Substitutions in a minibinder against a DUF1987 domain-containing protein

The target was a DUF1987 domain-containing protein from Bacteroidota, or possibly one domain of it.

Target sequence: MENYSLEASPKTPEIKFDLKQGSLQIKGWSVPENALEFYIPLMDALDKYADIAKPTTKVNIELEYFNTSTSKSIMGVLKKLERIHNGGSEVTVNWHYDKDDEDMLQAMEDYKQVVNIPIQGIVIPDKN

Starting binder sequence: MRERIIEKVKKAAKLLLEEVDFENDGRPFTLEDKVLAEALTKEMKRFNNKLGGEESKEIKSEFEDAVVNENLKELEYYAKKYLELVEEVEKQ

All structures were predicted, and every binding outcome was computed from their interfaces rather than measured.

Round 1 introduced M1S at the binder's N-terminus, where Met1 rested against target Asp100 and made a backbone hydrogen bond to target Asp126. Predicted affinity increased, and the variant became the incumbent, the design on which further substitutions were made. Ser1 kept the backbone bond and added a hydrogen bond to Asp100, suggesting that a small hydroxyl suited this acidic loop better than a hydrophobic chain.

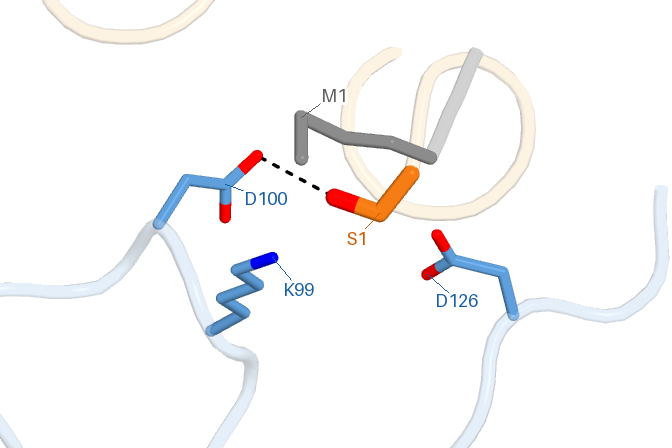
M1S near target Asp100 and Asp126, with the old side chain in gray, the new one in orange and target residues in blue. Each close-up shows one of several predicted models, with close polar atoms joined by dashes; only those that persist from model to model count as bonds in the text.

Round 2 tested E38W in the binder's second helix, where Glu38 only grazed target Tyr65. The variant scored far below the incumbent. No reliable binding pose emerged, so contacts could not explain the loss, although the bulky indole may have lacked room.

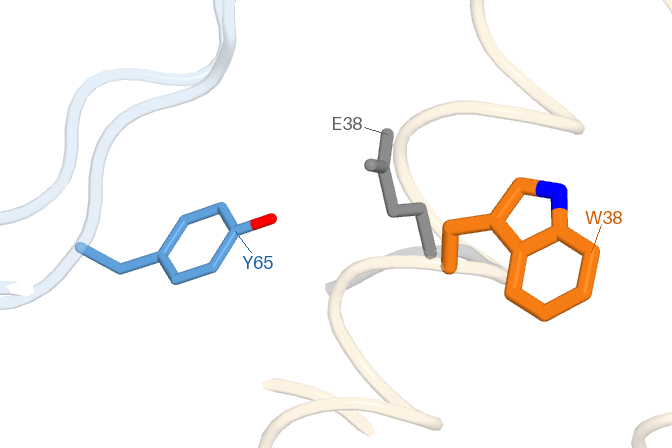
E38W beside target Tyr65, with the variant overlaid on the earlier design's pose.

In round 3, E32W replaced a second-helix glutamate that formed a salt bridge with target Lys11 and lay against the like-charged target Glu33. The calculation disfavored it. Trp32 packed against target Lys11, Val31 and Glu33, but the added surface apparently did not repay the lost salt bridge.

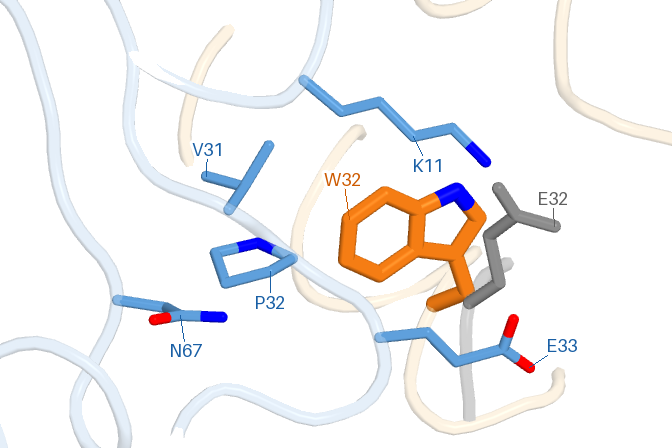
E32W with target Lys11, Val31 and Glu33.

Round 4 made L36F one helical turn along, where Leu36 had marginal contact with target Val31. Predicted affinity decreased. Phe36 reached target Lys11, while binder Leu15 lost contact with that lysine and binder Arg4 lost a salt bridge to target Glu64. The ring may have unsettled the first helix.

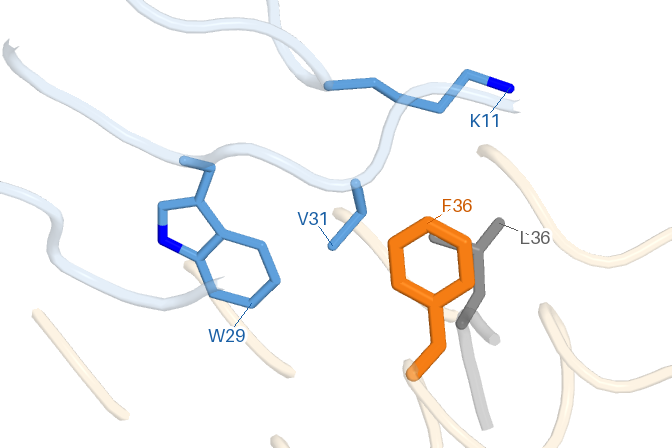
L36F with target Lys11, Trp29 and Val31.

Round 5 tried E32D, shortening the binder glutamate that paired with target Lys11 beside target Glu33. This variant scored above the incumbent and replaced it. Asp32 kept both the salt bridge and the proximity to Glu33. A shorter side chain might hold its charge in place with less flexibility to lose, but the contacts showed no clear cause.

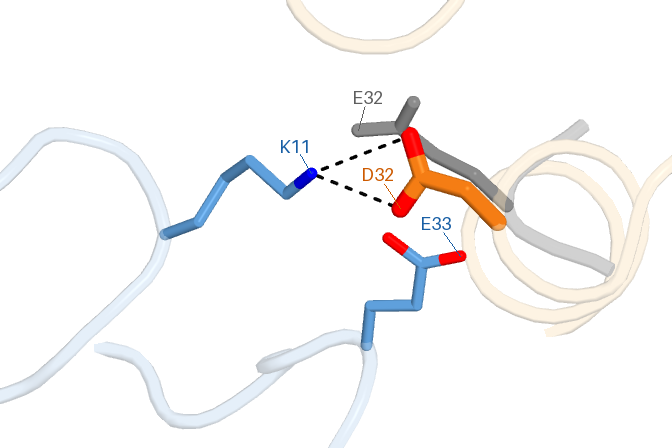
E32D with target Lys11 and Glu33.

In round 6, A39G removed a second-helix methyl group that sat against target Tyr65. Predicted affinity decreased sharply. Gly39 scarcely reached target Trp29 and Tyr65, and binder Lys8 lost its packing on Trp29. Poorer aromatic contact and glycine's low helix propensity could both have contributed.

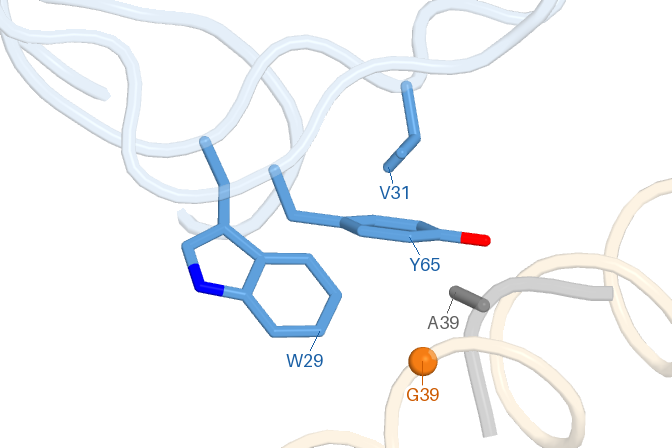
A39G with target Trp29, Val31 and Tyr65.

Round 7 reversed a charge with K42E, at a second-helix lysine that lay along target Tyr65. The variant scored below the incumbent. Glu42 retained that packing but brought a negative charge close to target Asp103. Repulsion probably outweighed a new salt bridge from binder Lys45 to the same aspartate.

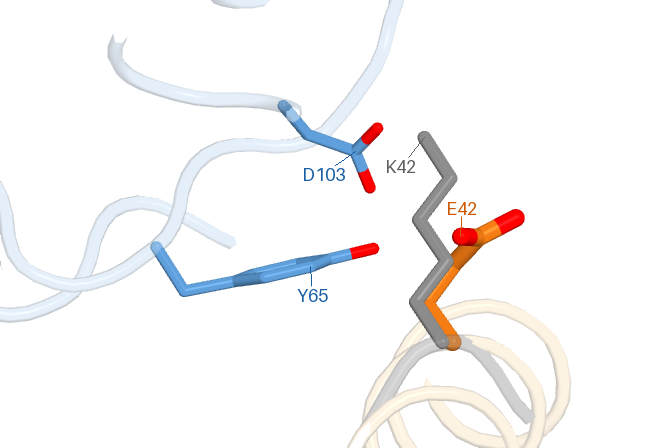
K42E with target Tyr65 and Asp103.

Round 8 examined L31K, at a second-helix leucine that brushed target Glu33. Predicted affinity was essentially unchanged, and the incumbent stayed. Lys31 remained just as peripheral and formed no salt bridge, so an opposite charge in the vicinity seemed insufficient by itself.

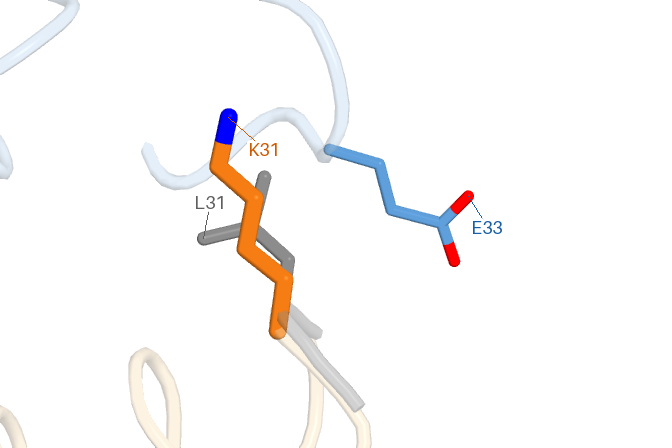
L31K beside target Glu33.

In round 9, E7D shortened a first-helix glutamate in faint contact with target Lys127. The variant scored about level with the incumbent and was not kept. Asp7 did form a salt bridge with Lys127, but an ion pair so near the end of the target chain may have been too mobile to add much.

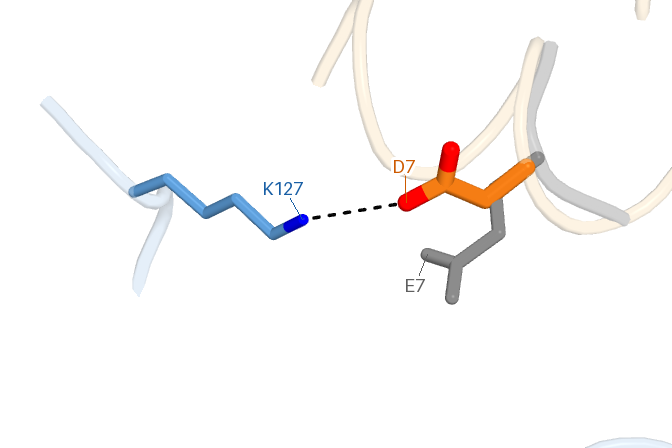
E7D beside target Lys127.

Round 10 introduced R4Y in the first helix, where Arg4 formed salt bridges with target Glu64 and Asp98. The calculation strongly disfavored the substitution. Tyr4 packed against Asp98 and hydrogen-bonded to it, but both ion pairs were gone. A neutral hydroxyl was probably a poor replacement for a guanidinium group able to engage two carboxylates.

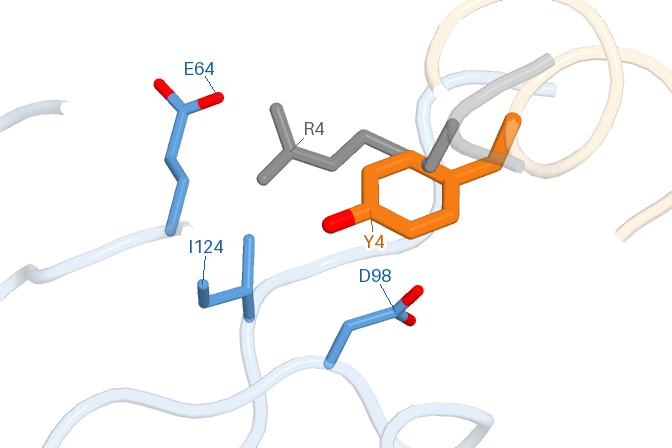
R4Y with target Glu64, Asp98 and Ile124.

Round 11 tested K42L, returning to the binder lysine that rested on target Tyr65. A large decrease in predicted affinity followed. The binder could not be placed with confidence, leaving the cause unresolved. Together with K42E, the result suggested a preference for a long, positively charged side chain near target Asp103.

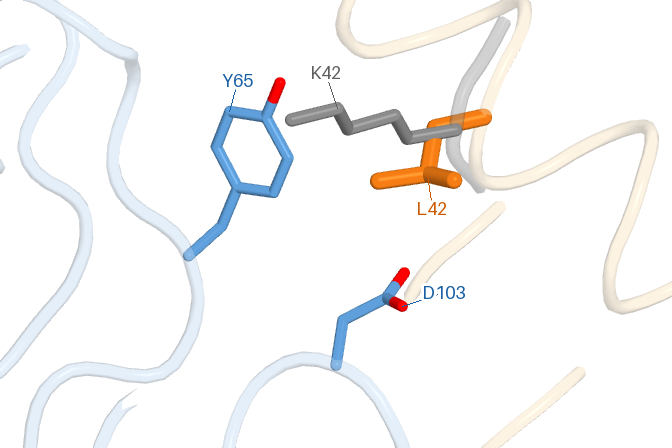
K42L with target Tyr65 and Asp103.

In round 12, K8N altered a first-helix lysine that packed against target Trp29 and Glu64, hydrogen-bonded to the Glu64 backbone and paired with target Asp98 and Asp101. The variant scored far below the incumbent. Asn8 retained only the Trp29 contact, and was presumably too short to reach the other partners.

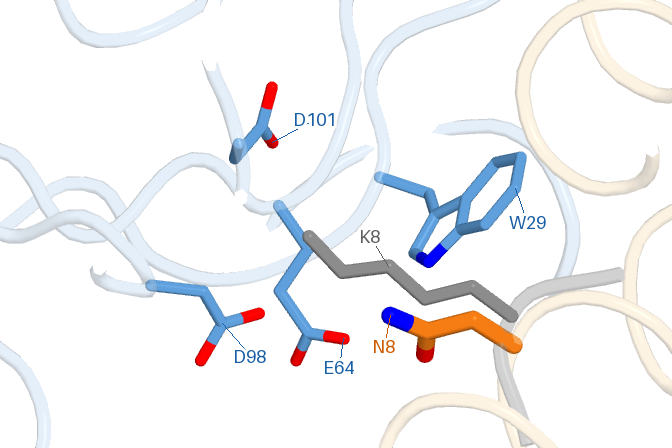
K8N with target Trp29, Glu64, Asp98 and Asp101.

Round 13 made V35D in the second helix, where Val35 contacted target Val31 and Asn67. The calculation favored it, and it joined M1S and E32D in the incumbent. Asp35 gave up Val31 but stayed against Asn67 and gained a hydrogen bond to it. A polar partner for the asparagine appeared to be worth more than the small hydrophobic contact.

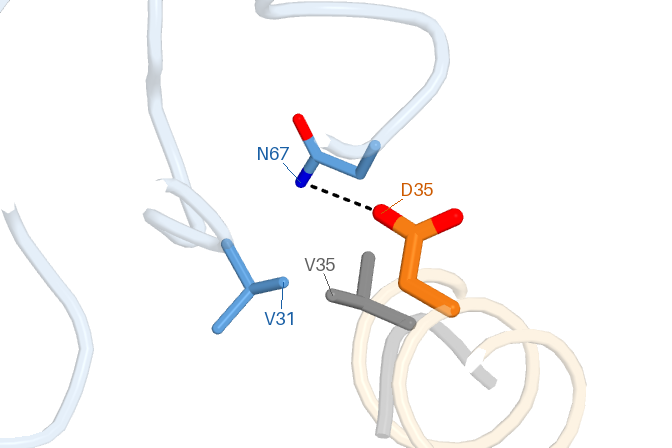
V35D with target Val31 and Asn67.

Round 14 tried R46E farther along that helix, where Arg46 lay against target Asp101. Predicted affinity decreased. Glu46 placed its carboxylate near that of Asp101, and binder Lys8 lost its contacts with target Glu64. Repulsion from the acidic loop was the likely cause.

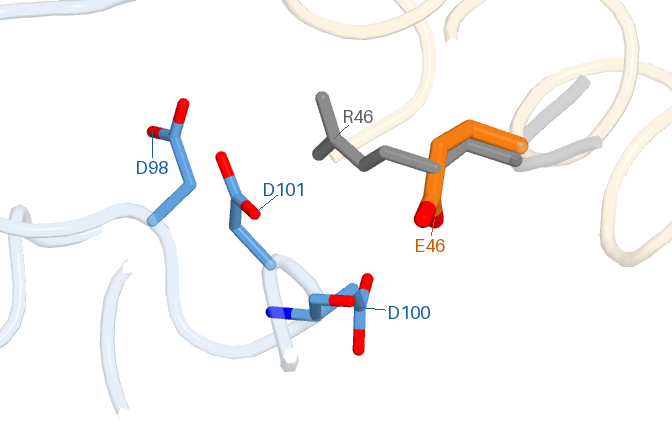
R46E with target Asp98, Asp100 and Asp101.

In round 15, K8L replaced the binder lysine that still engaged target Trp29, Glu64, Asp98 and Asp101. It was heavily disfavored by the calculation. Leu8 made only glancing contact with Trp29, Glu64 and Asp98. Like asparagine, it seemed to give up the lysine's polar bonds without the reach to preserve its packing.

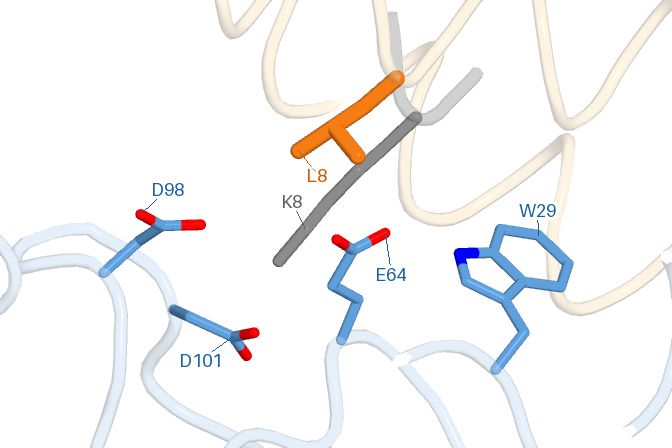
K8L with target Trp29, Glu64, Asp98 and Asp101.

Round 16 examined D32L, at the binder aspartate that paired with target Lys11 and lay against target Glu33. Predicted affinity decreased steeply. Leu32 hardly touched those residues or target Val31, and binder Lys8 lost its hold on target Trp29 and Glu64. As with tryptophan, losing the salt bridge apparently cost more than was gained by removing a like charge from beside Glu33.

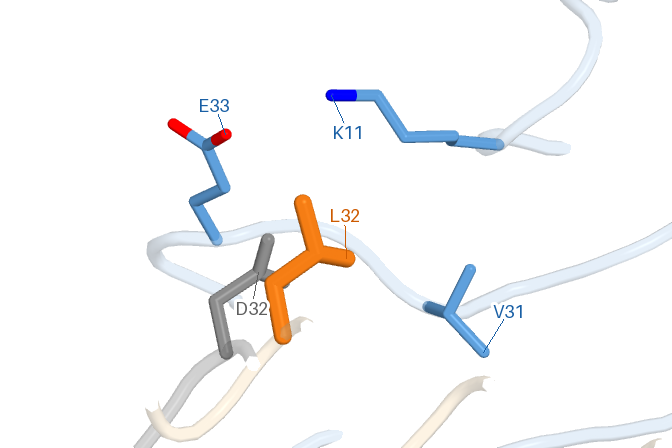
D32L with target Lys11, Val31 and Glu33.

Round 17 introduced E43M in the second helix, where Glu43 only skimmed target Trp29 and Tyr65. The variant scored above the incumbent and was carried forward. Met43 packed against both rings, which plausibly suited its flexible, nonpolar chain better than a carboxylate. Shifts elsewhere may also have mattered: binder Glu19 and Arg46 gained salt bridges to target Lys11 and Asp98, respectively, and binder Lys8 traded its bonds to target Asp101 and the Glu64 backbone for a salt bridge with Glu64.

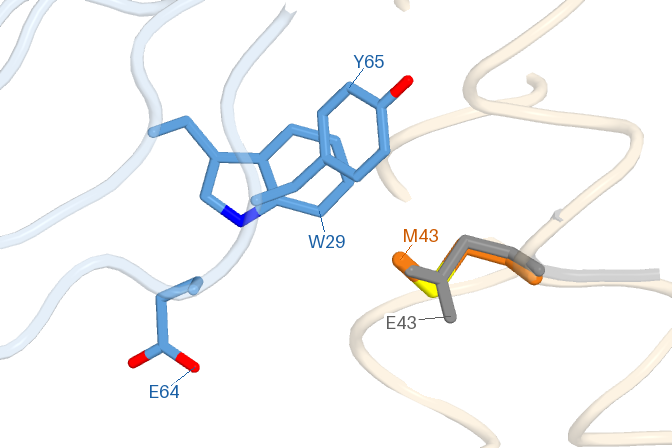
E43M with target Trp29, Glu64 and Tyr65.

In round 18, K8Y replaced the binder lysine that now packed against target Trp29 and Glu64 and paired with target Glu64 and Asp98. The calculation had no clear preference, and Lys8 was retained. Tyr8 lost the salt bridges but, unlike asparagine or leucine, preserved both packing contacts. Reach may therefore have mattered as much as charge, although only tyrosine was tested with binder Met43 present.

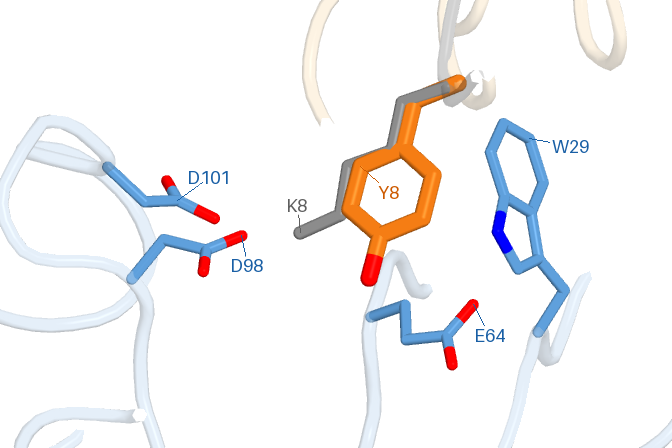
K8Y with target Trp29, Glu64, Asp98 and Asp101.

Round 19 tested L36E, at the binder leucine in slight contact with target Val31. The variant scored below the incumbent. Glu36 formed a salt bridge with target Lys11, but binder Glu19 lost its packing on that lysine, binder Leu15 left target Pro10, and binder Arg4 lost its salt bridge to target Glu64. As with phenylalanine, a new contact to Lys11 seemed to come at the expense of the first helix.

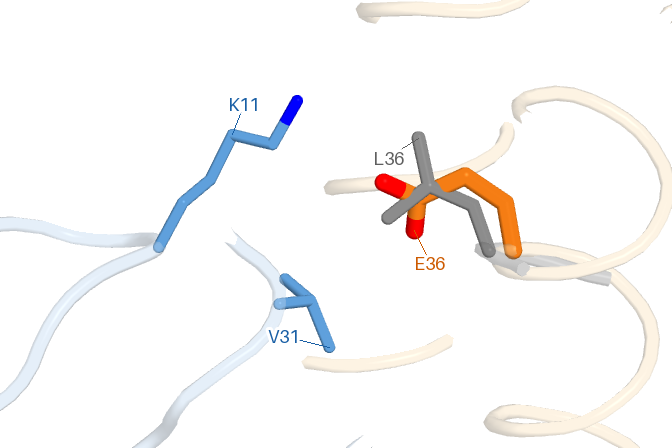
L36E with target Lys11 and Val31.

The best design overall was M1S+E32D+V35D+E43M. It scored far above the starting binder, and its interface was predicted with confidence.

Final binder sequence: SRERIIEKVKKAAKLLLEEVDFENDGRPFTLDDKDLAEALTKMMKRFNNKLGGEESKEIKSEFEDAVVNENLKELEYYAKKYLELVEEVEKQ

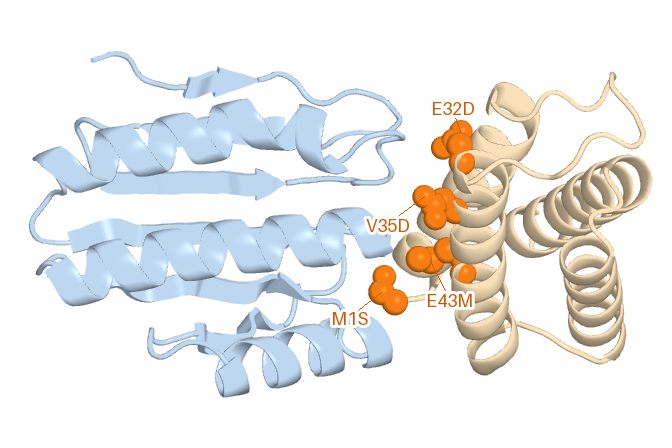
The whole final complex, with the target in pale blue, the binder in pale orange and side chains that differ from the start as orange spheres.

Taken together, the predictions favored a binder that covered target Trp29 and Tyr65 with nonpolar surface and matched the charges around them. Binder Ala12, Ala39 and Met43 lay against those rings, helped by the long chains of Lys8 and Lys42. Toward the acidic surface formed by target Glu64, Asp98, Asp100, Asp101 and Asp103, the calculation preferred basic residues at binder positions 4, 42 and 46 and a small polar serine at position 1. Position 8 appeared to need a side chain that reached both Trp29 and Glu64, as lysine and tyrosine did. Aspartate was favored at binder position 32, paired with target Lys11, and at position 35, hydrogen-bonded to target Asn67.

The predictions disfavored glutamate at binder positions 42 and 46, hydrophobic replacements at 32 and 42, tyrosine at 4, shorter neutral residues at 8, tryptophan at 38, glycine at 39 and both replacements tried for Leu36. New salt bridges from positions 7 and 36 brought no computed gain, so an added contact was best judged alongside what happened to the rest of the interface.